The target was bacterial sporulation initiation phosphotransferase F, a protein of the response regulator family.

Target sequence: MTLLKRDKANYRILITDDDDDCRSSLNDIFEPEGYKTYLASCGREAVEIAKYELLHVLIMDVHMPDFSGFETFEFIKEEKKIQIPCIFVSADTSKDLKFMAIEANAYTFISKPINKEIIKYAVEQSLEKYYWK

The starting design was a 93-residue minibinder: MSKSDEELIEEKLFEFHQRANLFDRRIKKASGKERKKIILELFKDARKTYEELIKIAGDDEFAKEDIIIEIAFSEFGGSQLINKEEFFEKVFN

The predicted pose of the binder on its target:
Amino acid sequence: MTLLKRDKANYRILITDDDDDCRSSLNDIFEPEGYKTYLASCGREAVEIAKYELLHVLIMDVHMPDFSGFETFEFIKEEKKIQIPCIFVSADTSKDLKFMAIEANAYTFISKPINKEIIKYAVEQSLEKYYWK
Amino acid sequence: MSKSDEELIEEKLFEFHQRANLFDRRIKKASGKERKKIILELFKDARKTYEELIKIAGDDEFAKEDIIIEIAFSEFGGSQLINKEEFFEKVFN
């Protein structure tokens, strides 16, 4: 499965990470690919964006001040009433966190530092699984 | 666990991921008795994959947990048509 740059412009990715460098690095991976990206520096901002924007994929840091990535994902699920694939990212690779991601119905979990090709593939596969027939 | 064993496990997990995506498409298109049959095929495939990979992992308990996690993500990333509890029971127990 390969998406053309023009087709990617139809998909909206919310990137939530309290680390400015990580958030910017993720944006630099996806914006040049043609995706419409939205950036949030915390869970509250992510929930606010989700209230007003159509979103197709969430890329979500786990450990953030105030709202964790898991809490943020739950709030977004409540706001949208639809299923949006969530890709959790974290430097914390404990098995407990990965099992928590499974229980939260996350699409997948990716370890930091993030491999560009792995996360690009994960996003493309999540779009296929959730939105293609 | 040797490096070649790790590479083999990763290769087989990737192959299972691709088969799981195909099962998911078939499950979404089917209904009733046909859907239940396809779900059973997936459970058997996942169980066989798990058992094979556990043998390769040997005594490496960290690797065994990774295998469980990767098989679970391959099936449950987004899928709502399969009961998680039933899958865990039939595949990993």

The site on the target included a helix bearing K95, K98, F99 and I102, the loop and strand from N105 to F109, and a second helix bearing Y121, Q125, E128, K129 and Y130. All structures and outcomes below were computed from models of the interface, not measured. Each round altered the working design, meaning the best binder up to that point.

## Round 1: position 18

The first replacement was Q to R at position 18, in the binder's first helix, where Q18 hydrogen-bonded to target Y121. In this binder, the change was predicted to leave binding about the same. R18 found no lasting partner, suggesting that the original hydrogen bond contributed little. The working design kept Q18.

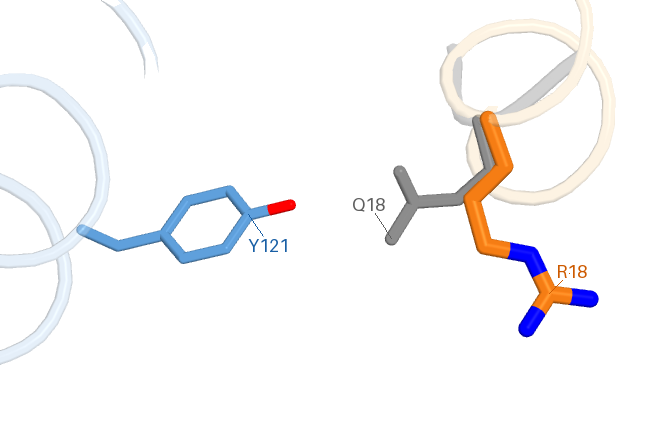
Q to R at position 18 beside target Y121, with the old side chain gray, the new one orange and the target residue blue. Each close-up shows one of several predicted models, with close polar atoms joined by dashes; some don't hold up in repeat predictions, and the text doesn't count them.

## Round 2: position 80

Binder Q80, a loop residue resting against target Q83, was changed to I. The mutation was predicted to compromise affinity severely, and the variant could not be placed reliably on the target. A branched hydrophobic side chain may have been a poor match for this polar edge of the site. Q80 stayed.

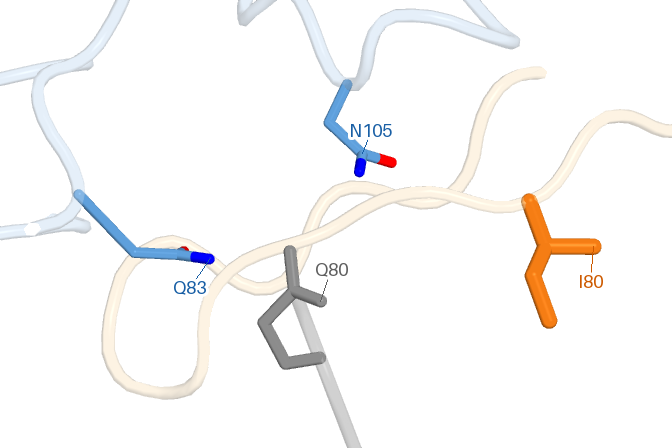
Q to I at position 80, with target Q83 and N105.

## Round 3: positions 62 and 65

This round combined F to D at position 62 with E to V at position 65. Both original residues, in the binder's third helix, lay against target K95. The variant's affinity was estimated to be higher than that of the working design, and both replacements were carried forward.

D62 formed a salt bridge with K95, while V65 touched both K95 and target F99. The pair plausibly suited the two parts of a lysine, its charged tip and its hydrocarbon stem, though neither replacement was tested alone.

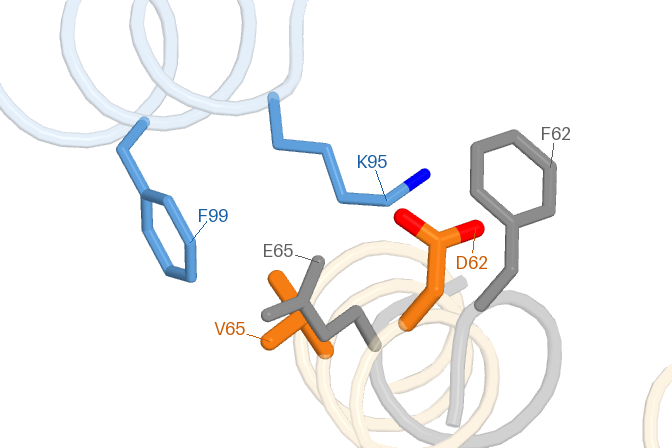
F to D at position 62 and E to V at position 65, with target K95 and F99.

## Round 4: positions 24 and 73

Next came D to W at position 24 and F to S at position 73. In the first helix, D24 made a salt bridge with target K129; in the third, F73 nestled among target A101, I102, Y107, T108 and F109. Together the replacements were expected to lower affinity sharply, and they were dropped. No dependable model of the complex emerged. Losing the charge pair, the aromatic packing or both could have been responsible.

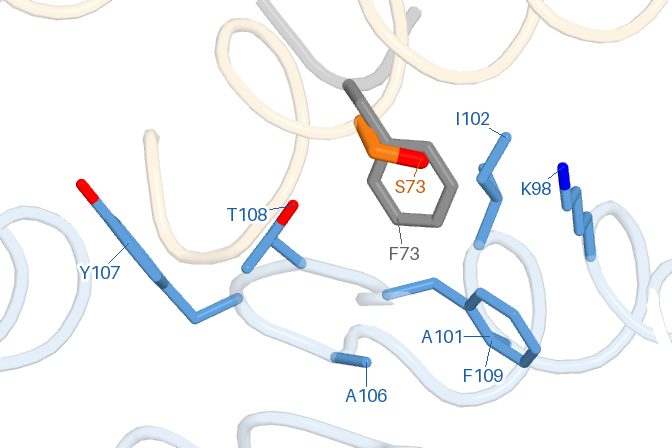
F to S at position 73, with target K98, A101, I102 and A106 through F109.

## Round 5: position 69

The replacement I to W at position 69 altered a third-helix residue seated against target K95, K98 and F99. In this binder, it greatly reduced predicted binding and left the docking uncertain. Tryptophan was probably too bulky for the space between the helices, and I69 was retained.

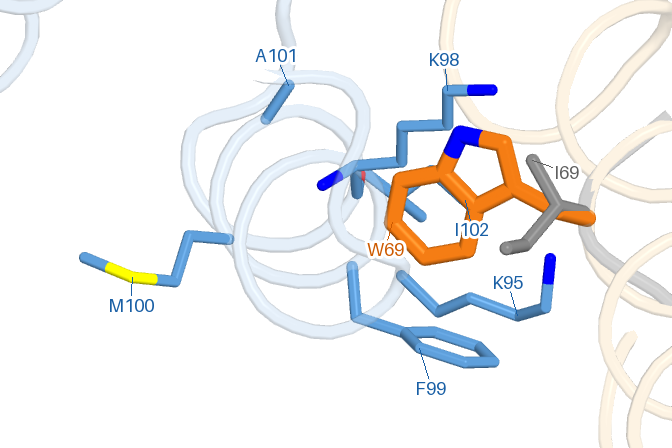
I to W at position 69, with target residues including K95, K98, F99 and I102.

## Round 6: positions 76 and 88

F to V at position 76 was paired with F to M at position 88. F76, in the third helix, had no consistent target contact, whereas F88, in the fourth, leaned on target I102. The double mutation compromised modelled affinity and was not kept.

V76 only grazed target I102 and N105, and M88 made no stable contact, although binder G78 gained a backbone hydrogen bond with target A106. Thinner hydrophobic cover around I102 may have outweighed that gain.

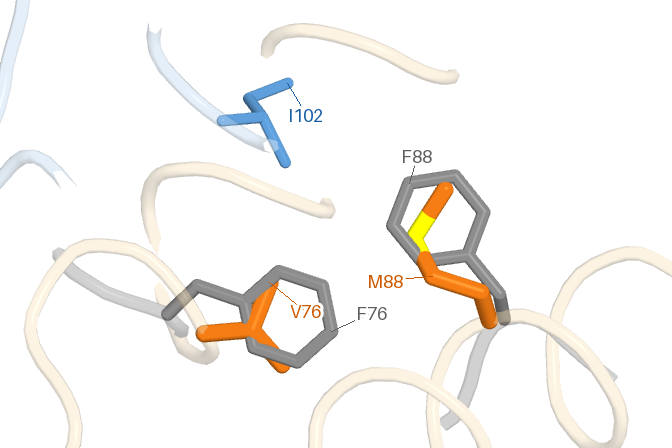
F to V at position 76 and F to M at position 88, with target I102.

## Round 7: position 24

D to N at position 24 exchanged the acid that paired with target K129 for an amide of similar size. The variant's affinity was estimated to be far below that of the working design. N24 still lay against K129, and the backbone of binder G77 gained a hydrogen bond to that lysine, but the salt bridge was gone. This pointed to charge as the useful feature of D24, which stayed.

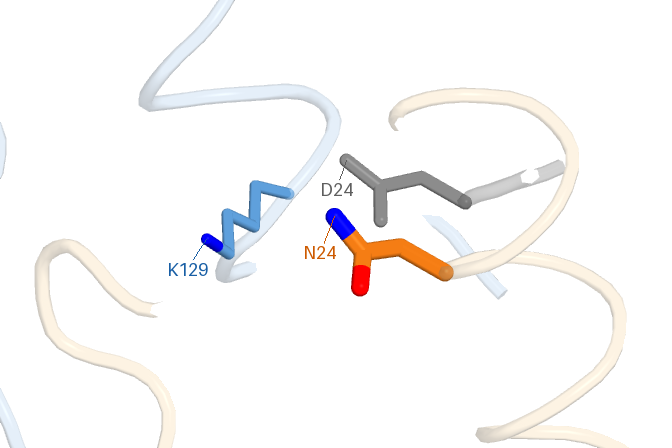
D to N at position 24, with target K129.

## Round 8: position 72

A to Y at position 72 enlarged a third-helix residue that had only brushed target I102. The replacement was expected to raise affinity, and it joined the working design. Y72 packed against I102, and binder H17 gained a hydrogen bond to target Y121, while binder I68 lost touch with target F99. Either the added packing or the shifts elsewhere could have supplied the benefit.

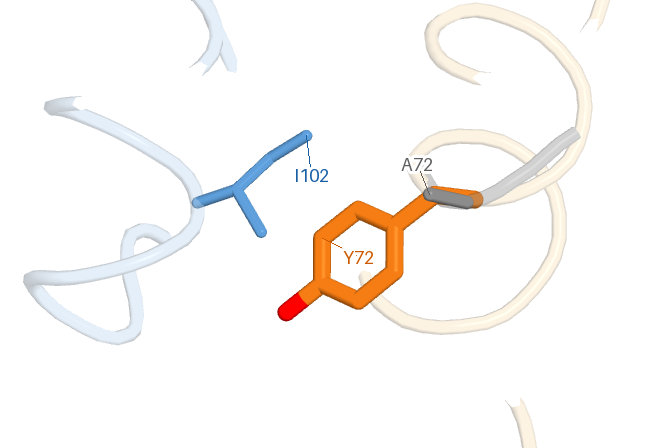
A to Y at position 72, with target I102.

## Round 9: position 28

Binder K28, in the first helix, hydrogen-bonded to the backbone of target E128 and W132 and lay alongside K129. In this binder, K to Y at position 28 strongly reduced computed binding, so K28 remained.

Y28 rested on target K133 instead. Binder N21, I69 and F73 lost contacts with target Y121, K95 and F109 respectively, although F73 and Q80 picked up others. Lysine's flexible, positive tip probably suited the backbone carbonyls near the end of the target helix better than a rigid ring did.

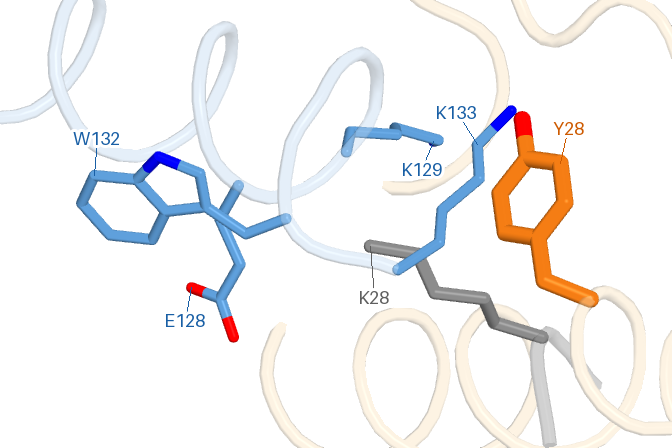
K to Y at position 28, with target E128, K129, W132 and K133.

## Round 10: position 62

D to V at position 62 replaced a salt-bridge partner of target K95. The mutation was predicted to compromise affinity heavily and was discarded. The models gave no trustworthy arrangement of the two chains. Valine cannot pair with the lysine's charge, which was a likely cause.

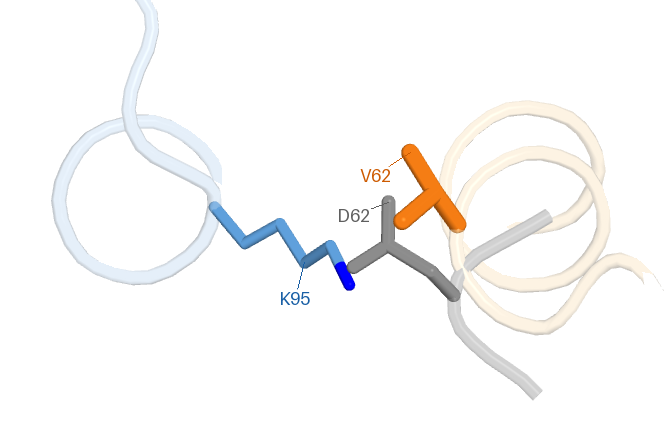
D to V at position 62, with target K95.

## Round 11: position 72

Y to P at position 72 exchanged the ring lying against target I102 for proline. This variant's affinity was estimated to be much lower than that of the working design, and its placement was unresolved. Proline lacks the backbone hydrogen used in helical hydrogen bonds, so it probably distorted the third helix. Y72 was kept.

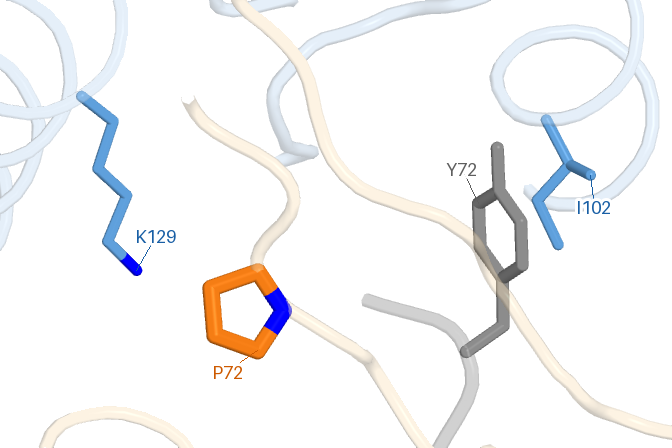
Y to P at position 72, with target I102 and K129.

## Round 12: positions 69 and 72

I to M at position 69 accompanied Y to L at position 72. I69 had contacted target K95, K98 and F99, and Y72 had contacted I102. The pair was expected to lower affinity substantially and was set aside, with no convincing bound structure. Both new side chains were hydrophobic, so shape seemed to matter too, though the loss could not be assigned to either one.

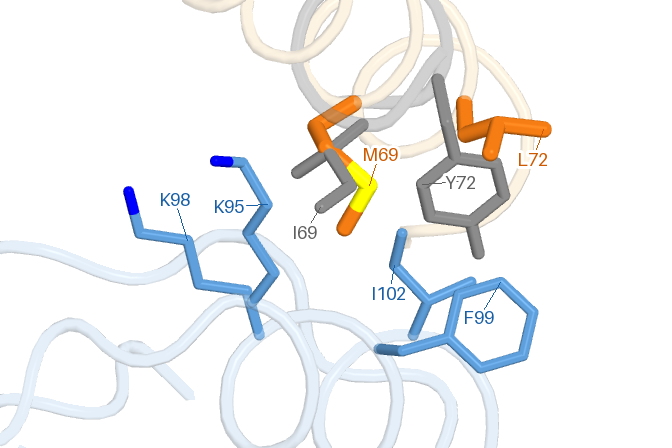
I to M at position 69 and Y to L at position 72, with target K95, K98, F99 and I102.

## Round 13: positions 24 and 65

D to N at position 24 returned, now with V to I at position 65. D24 had paired with target K129, and V65 had touched target K95 and F99. In this binder, the combination cut predicted binding steeply, gave no reliable complex and was rejected. Round 7 suggested that losing the charge could suffice, leaving the effect of I65 unknown.

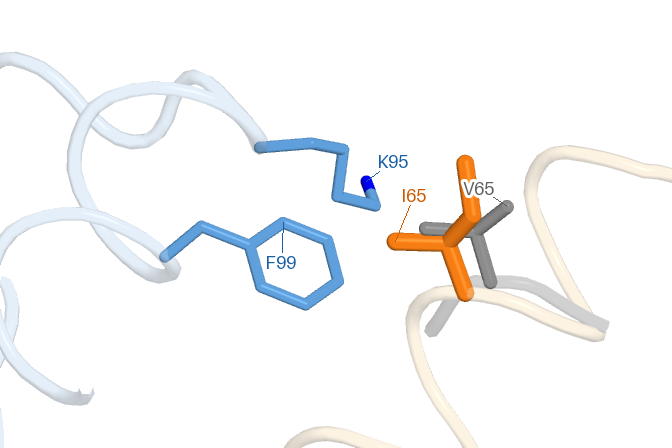
V to I at position 65, with target K95 and F99.

## Round 14: position 75

E to A at position 75 shortened a third-helix residue with no persistent target contact. The mutation boosted predicted affinity and was adopted. A75 only skimmed target K129, but the backbone of binder F76 gained a hydrogen bond to that lysine, and binder Q80 met target Q83 again. A small, helix-favoring residue may have let its neighbors settle closer.

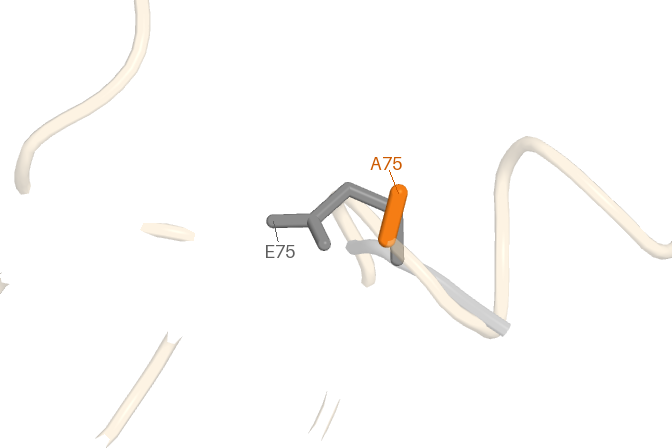
E to A at position 75 of the binder.

## Round 15: positions 72 and 80

This round joined Y to V at position 72 with Q to E at position 80, whose old residues touched target I102 and Q83 respectively. The variant's affinity was estimated to exceed that of the working design, and both replacements went forward.

V72 still packed against I102, while E80 lightly touched target Q83 and N105. Binder F14 gained contact with target Y121, F73 with target A101, and D24 regained its salt bridge, although H17 and K28 lost hydrogen bonds. The gain may have come from this broad resettling, and neither replacement could be credited alone.

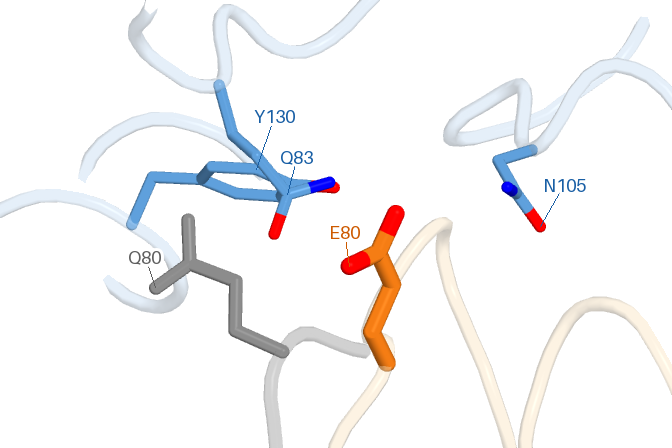
Q to E at position 80, with target Q83, N105 and Y130.

## Round 16: position 72

V to A at position 72 trimmed the side chain touching target I102, restoring the starting residue. The replacement was expected to raise affinity and was kept.

A72 scarcely reached I102, but binder F76 now packed there, I68 returned to target F99, and E80 hydrogen-bonded to target Q83. Binder H17 lost its packing against target Y121, and K84 its hydrogen bond to the I102 backbone. Since tyrosine had outranked alanine in round 8, the preferred size here apparently depended on the surrounding residues.

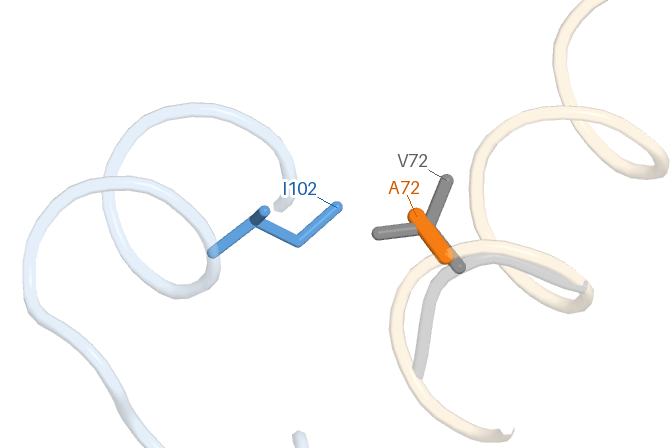
V to A at position 72, with target I102.

## Round 17: positions 62 and 72

D to Q at position 62 was combined with A to V at position 72. D62 had formed a salt bridge with target K95, and A72 had faintly touched target I102. In this binder, the pair greatly reduced modelled binding and was not adopted.

Q62 made only glancing contact with K95. V72 pressed against I102, while binder F73, F76 and K84 lost packing with target A101, I102 and E103 respectively. Valine alone had fallen short of alanine by a smaller margin in round 16, so the missing charge probably added to the loss.

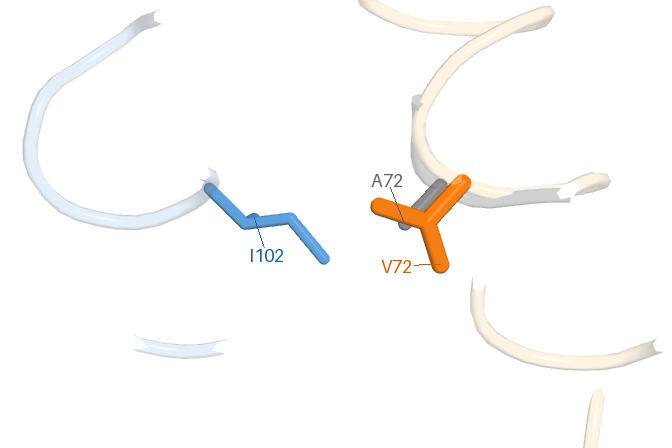
A to V at position 72, with target I102.

## The resulting design

The best design overall came from round 16: MSKSDEELIEEKLFEFHQRANLFDRRIKKASGKERKKIILELFKDARKTYEELIKIAGDDEDAKVDIIIEIAFSAFGGSELINKEEFFEKVFN

It differed from the start by F to D at position 62, E to V at position 65, E to A at position 75 and Q to E at position 80. Its predicted binding was far better than that of the start, and its interface was modelled with confidence.

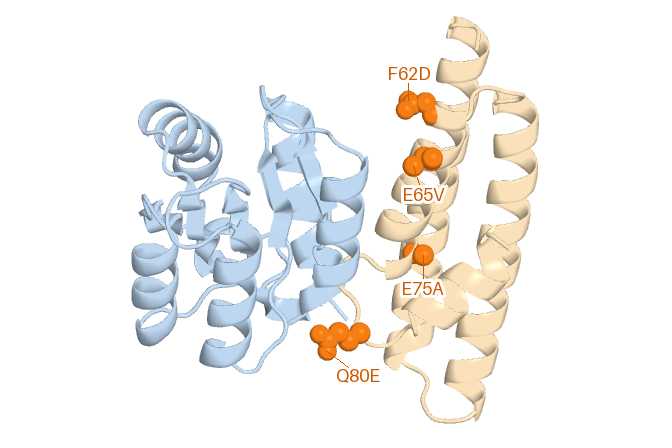
The final complex, with the target pale blue, the binder pale orange and side chains that differ from the start as orange spheres.

The predictions favored a closely fitted hydrophobic center. Aliphatic V65, I68 and I69 and aromatic F88 gathered around target F99, while the rings of F73 and F76 covered target I102, with F73 reaching the strand at T108 and F109. Around that center they favored charge: acids at binder positions 62 and 24 for target K95 and K129, and lysine at 28 for the backbone near K129. Binder D66 and R25 also formed salt bridges, with target K95 and E128, but were never varied. Alanine did best at 75 and, in the final setting, at 72, alongside a polar residue at 80.

The predictions argued against neutralizing the acids at 24 or 62, putting a bulky ring at 28 or 69, placing proline in the third helix, or using isoleucine at 80. Variants that gave up the rings at 73, or at 76 and 88, were also disfavored, although those replacements were tested only in combinations.